Designing a small helical binder for a Nocardia BetR domain protein

The target is a BetR domain-containing protein from Nocardia puris, and the sequence used here may be just one domain of it.

Target: MIMDPIDRSTADAVLLAIRQAGQTQKAVRVAVGIPPTTWRNRVRGIRSFRAHELVRIARHLHIPPGRFLDDLVESVR

Starting binder, an 80-residue minibinder: MEEEEEREKEKEVLREIVREALEVYRLYKAYSRKSGKNGREDHDFLIELLIYLLYRNYGYISEDLVREAEKEVIKELEKS

In silico complex, binder last:
Amino acid sequence: MIMDPIDRSTADAVLLAIRQAGQTQKAVRVAVGIPPTTWRNRVRGIRSFRAHELVRIARHLHIPPGRFLDDLVESVR
Amino acid sequence: MEEEEEREKEKEVLREIVREALEVYRLYKAYSRKSGKNGREDHDFLIELLIYLLYRNYGYISEDLVREAEKEVIKELEKS
Repeated sequence: MIMDPIDRSTADAVLLAIRQAGQTQKAVRVAVGIPPTTWRNRVRGIRSFRAHELVRIARHLHIPPGRFLDDLVESVR
Repeated sequence: MEEEEEREKEKEVLREIVREALEVYRLYKAYSRKSGKNGREDHDFLIELLIYLLYRNYGYISEDLVREAEKEVIKELEKS
């Protein structure tokens, strides 16, 4: 299985942000309303986070959602 | 001709991407309404959002593609 590098990078950024906020993955997925199976596929980099999911996660963690997109944006510059 | 049909399909894909970007951007702005606003940060996020969605749909990203998407954003914002 070949995973998209952006899906891996985005998943890693989300997981890091959750850890830095002192929360659990369960607390975040429940707060945003992402089912457990869907969440697993997201954080493992199998399927892309939807853009609205990233916004909702960022709001819950009180961080700017652009943080999850830094690697992609840097590659365009 | 097939060439014109392909160009029209490509434009429609781009329009759909821009519409999704604006829908998500409106969600983002609705969330930030209560906690104060940073106009520069909002602009940066719209561009980042476009880049993310373009990459997810095309499998690549380029400066030309971003510029074309920005033109479509302006057209959408000037409607109404």

The site is mostly helical. It includes the target's Ala51, His52, Leu54, Val55, Arg56 and Arg59, a later stretch from Pro64 to Val76, the loop residues Ser48 and Phe49, and Asp4 and Ile6 near the N-terminus. All structures and effects on binding here are computed predictions, not measurements. Each variant is compared with the template, the best design so far, which at first is the starting binder.

What does R56N do in the binder's second helix? Prediction: it is damaging. The binder's Arg56 lies against the target's Ser48 and hydrogen bonds to it. Asparagine loses that bond and only grazes Asp7, Ser48 and Phe49, probably because it lacks the reach.

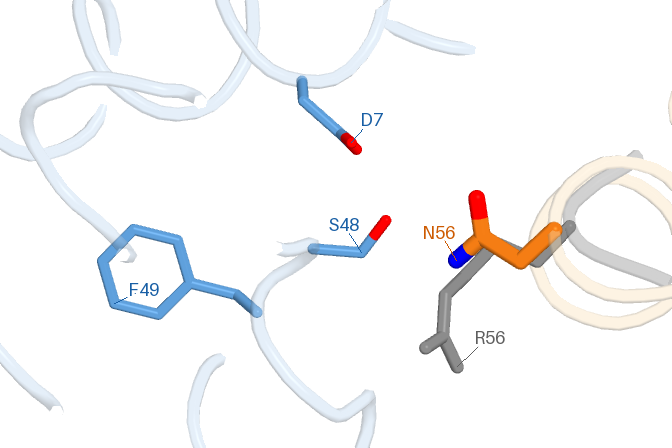
R56N beside the target's Asp7, Ser48 and Phe49, with the old side chain gray, the new one orange and target residues blue. Each close-up shows one of several predicted models, with close polar atoms joined by dashes; the discussion ignores those that don't recur across predictions.

How does A69L, in the binder's third helix, fare? Prediction: the variant is a poorer binder. Neither alanine nor leucine makes lasting contact with the target, so the contacts do not explain the decline.

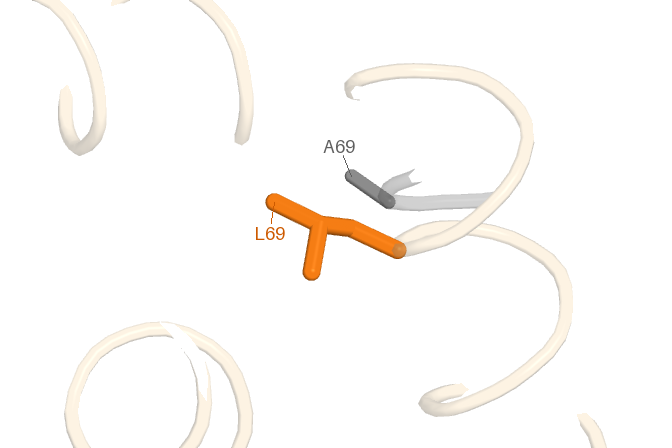
A69L, with no target residue near enough to draw.

What about Y28Q in the first helix? Prediction: affinity falls. The binder's Tyr28 rests on the target's Val55 and Pro65, while glutamine keeps only Pro65. An aromatic ring likely covers this nonpolar patch better than a slim, polar side chain.

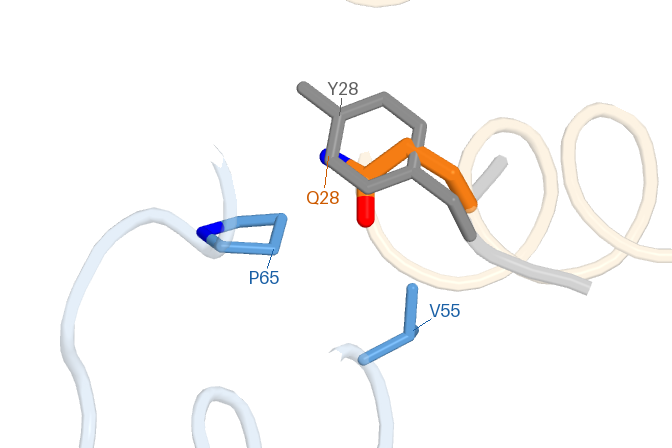
Y28Q with the target's Val55 and Pro65.

What happens with Y55E in the second helix? Prediction: it is severely damaging. The binder's Tyr55 packs against the target's Ile6, and with glutamate the complex has no reliable pose. A charged group is presumably a poor substitute for a ring beside a hydrophobic residue.

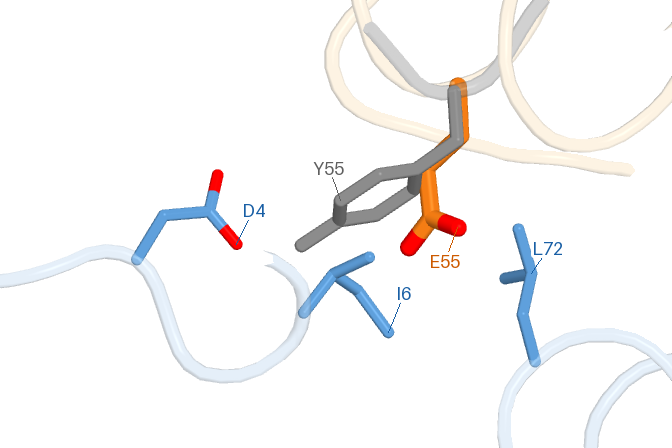
Y55E, overlaid on the template's pose, with the target's Asp4, Ile6 and Leu72.

How does E41L, earlier in that helix, compare? Prediction: it makes a poorer binder. The binder's Glu41 only brushes the target's Pro64, yet the leucine variant cannot be placed with confidence. So faint a contact does little to explain the loss.

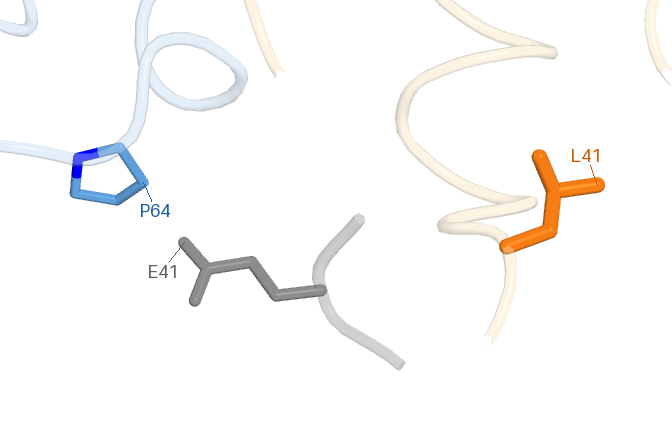
E41L, overlaid on the template's pose, with the target's Pro64.

And E41I at the same position? Prediction: affinity falls. Glutamate's light touch on the target's Pro64 is gone, and isoleucine finds no consistent partner. With both hydrophobic replacements faring worse, this peripheral position may prefer a polar residue.

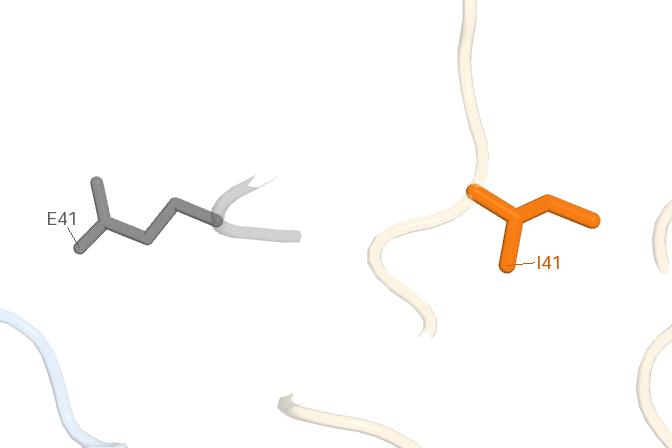
E41I, with the old binder overlaid on the new pose and no target residue in drawing range.

What is the effect of Y25F in the first helix? Prediction: affinity drops sharply. The binder's Tyr25 has no steady contact with the target, but removing its hydroxyl leaves the binding pose uncertain. The hydroxyl might support the binder's own structure, though the interface offers no explanation.

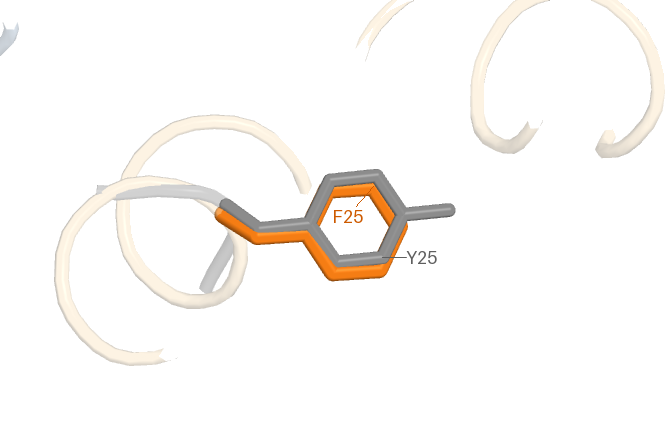
Y25F, with no target residue close enough to show.

What does L27F do two residues along? Prediction: the variant is a much poorer binder. The binder's Leu27 nestles against the target's His52, Val55 and Arg56, whereas phenylalanine yields no dependable pose. The rigid ring may not fit a space that suits leucine.

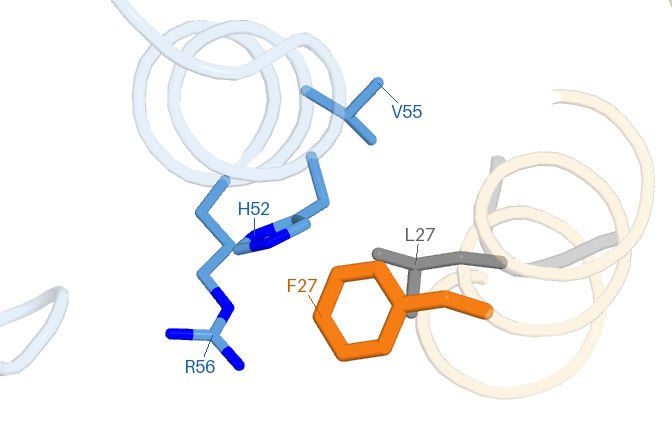
L27F with the target's His52, Val55 and Arg56.

How does Y28W fare? Prediction: it is highly damaging. Tyrosine's packing on the target's Val55 and Pro65 gives way to an uncertain complex. Being aromatic is apparently not enough here, and tryptophan may be too large.

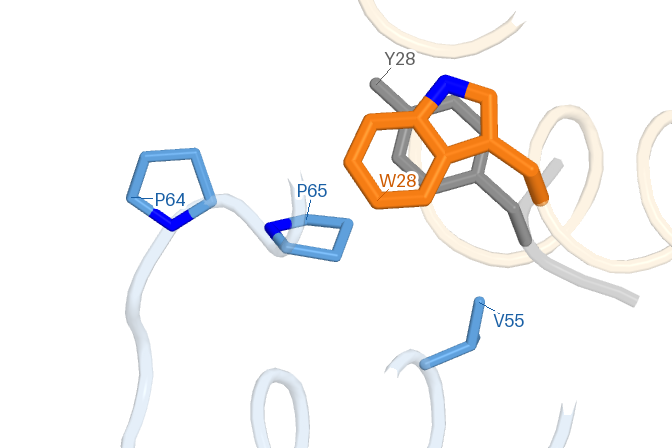
Y28W, overlaid on the template's pose, with the target's Val55, Pro64 and Pro65.

What about I61H, in a binder loop? Prediction: affinity falls steeply. Ile61 makes a hydrophobic contact with the target's Val76, and the histidine variant has no trustworthy pose. A polar ring may suit that contact poorly, or it may disturb the loop.

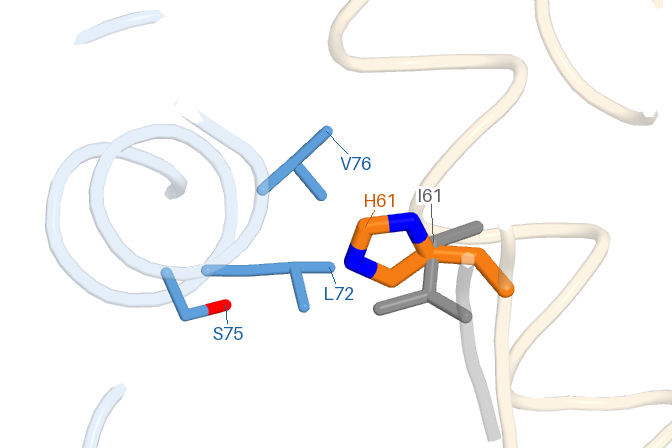
I61H, overlaid on the template's pose, with the target's Leu72, Ser75 and Val76.

What happens with Y55Q? Prediction: it gives a far poorer binder. Where tyrosine leans on the target's Ile6, glutamine leaves the placement in doubt. Since neutral glutamine and charged glutamate both cost so much, the missing ring is a likelier cause than charge alone.

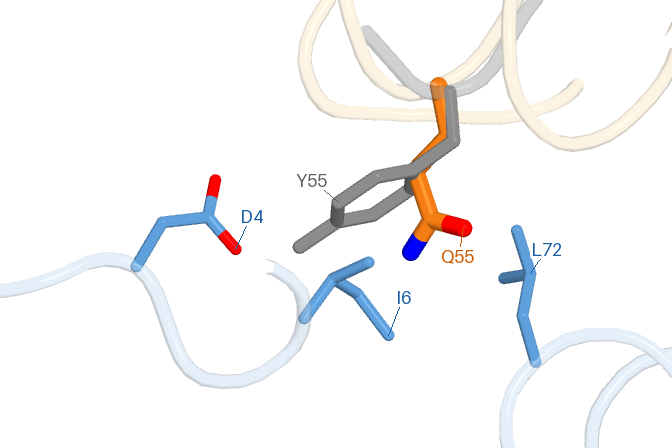
Y55Q, overlaid on the template's pose, with the target's Asp4, Ile6 and Leu72.

How does L53N, in the second helix, compare? Prediction: it is very damaging. The binder's Leu53 scarcely reaches the target's Ala51, yet asparagine leaves no well-defined complex. Leucine may matter more to the binder's own packing, and asparagine is also a weaker helix former.

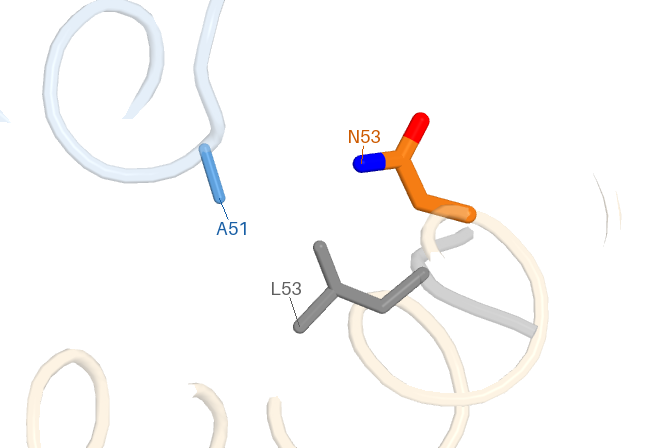
L53N, overlaid on the template's pose, with the target's Ala51.

What is the effect of V24W in the first helix? Prediction: affinity falls a long way. The binder's Val24 sits against the target's Ala51 and His52, and with tryptophan no convincing pose emerges. There is probably too little room for a double ring.

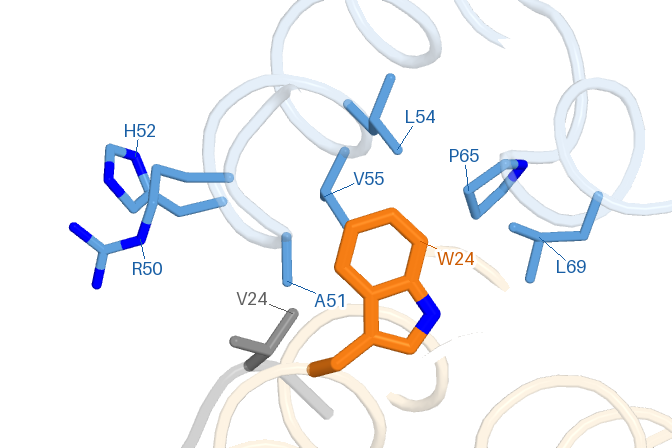
V24W amid target residues including Ala51, His52, Leu54 and Val55.

And Y28E? Prediction: the variant is a much poorer binder. Tyrosine covers the target's Val55 and Pro65, while glutamate gives no reliable arrangement. A charge on this nonpolar patch seems costlier than glutamine's neutral amide, and none of the three replacements matches tyrosine.

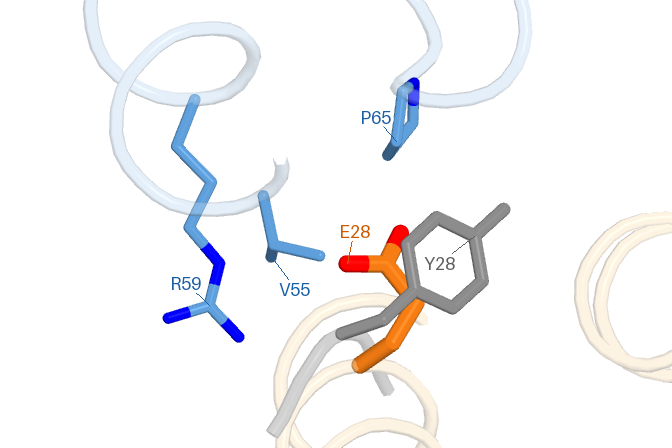
Y28E with the target's Val55, Arg59 and Pro65.

What does E48K do in the second helix? Prediction: it is strongly advantageous. The binder's Glu48 packs on the target's Leu69 and Val73 but holds its negative charge close to Asp70. Lysine keeps that packing, adds Gly66 and forms a salt bridge with Asp70. Elsewhere, the binder's Arg56 gains contact with the target's Arg50. Turning repulsion into attraction probably explains most of the gain, and this variant becomes the template.

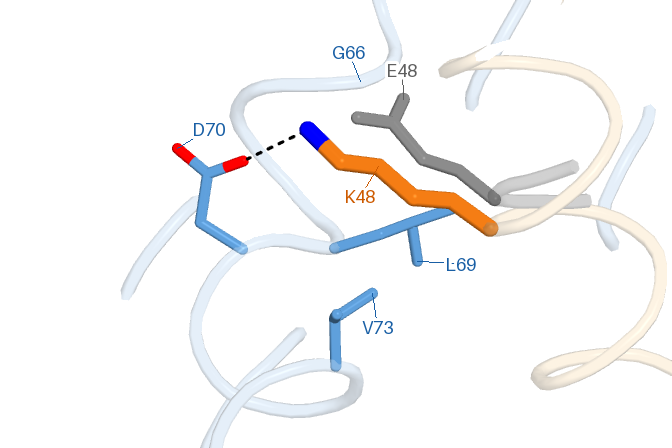
E48K with the target's Gly66, Leu69, Asp70 and Val73.

How does A69L fare on the template carrying Lys48? Prediction: affinity rises. The binder's position 69 still has no lasting contact with the target, before or after. Elsewhere, the binder's Ile51 gains packing on the target's Val73, while its Arg56 loses the contact with Arg50. The effect is presumably indirect, perhaps a shift in how the helices settle. A mutation predicted to be damaging in one background can thus be advantageous in another, and the double mutant is the new template.

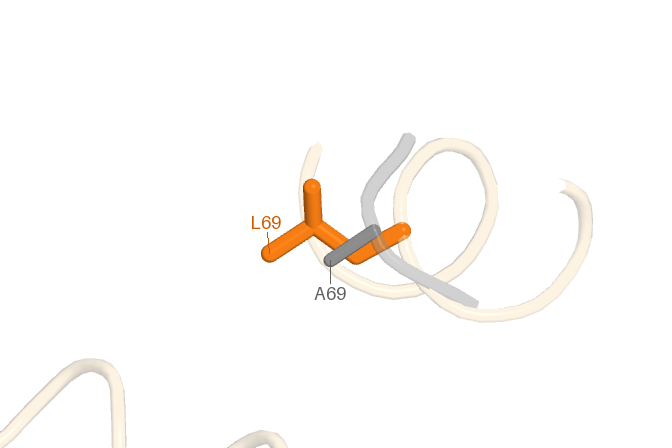
A69L on the Lys48 template, with no target residue near enough to draw.

What happens with R56Q? Prediction: it makes a poorer binder. Glutamine still packs on the target's Ser48, but trades arginine's hydrogen bond with that residue for one to the backbone of Phe49. The binder's neighboring Tyr55 also loses its hydrogen bond to Asp4 and its packing on Leu72. Both amides tried here lose the Ser48 bond, suggesting that arginine's length and hydrogen-bonding tip matter.

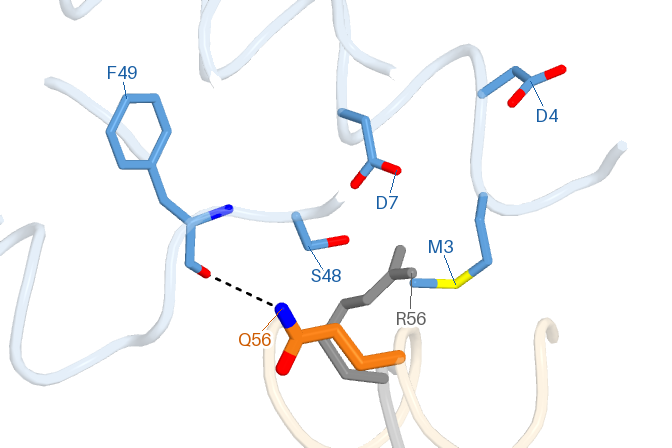
R56Q with the target's Met3, Asp4, Asp7, Ser48 and Phe49.

The best design overall carries E48K and A69L. It is a far better predicted binder than the start, and its interface is modelled with confidence.

Final binder: MEEEEEREKEKEVLREIVREALEVYRLYKAYSRKSGKNGREDHDFLIKLLIYLLYRNYGYISEDLVRELEKEVIKELEKS

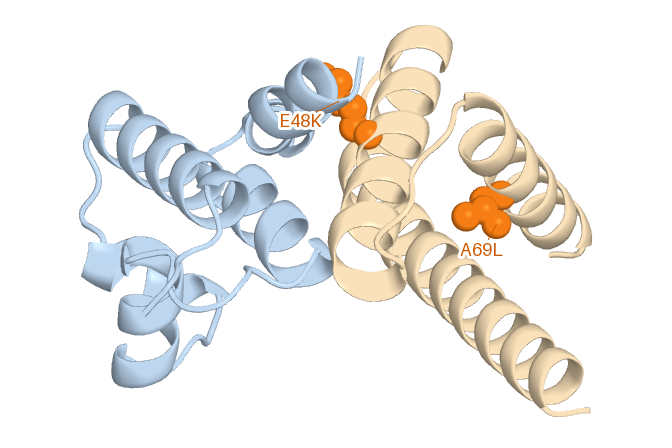
The final complex, with the target pale blue, the binder pale orange and the side chains changed from the start as orange spheres.

The predictions favor a closely fitted, largely hydrophobic face with a few well-placed polar groups. On the binder's first helix, that means compact Val24 against the target's Ala51 and His52, Leu27 against His52, Val55 and Arg56, and Tyr28 on Pro65. On the second, it means positively charged Lys48 opposite the target's Asp70, Tyr55 packing on Ile6 and Leu72 while hydrogen bonding to Asp4, and Arg56 reaching Ser48.

The binder's Tyr31, Phe45, Ile51 and Tyr52 also carry the modelled interface, though none was varied. Tyr31 hydrogen bonds to the target's Arg56 and Tyr52 to the backbone of Phe49, while Phe45 covers Val55 and Pro65, and Ile51 covers Leu72, Val73 and Val76.

The predictions argue against a negative charge facing the target's Asp70, bulkier rings at binder positions 24, 27 and 28, glutamine or glutamate at 28 and 55, and shorter amides at 56. They also favor keeping the binder's Tyr25, Glu41, Leu53 and Ile61, despite little or no contact in the final complex, and using leucine at 69 once Lys48 is in place.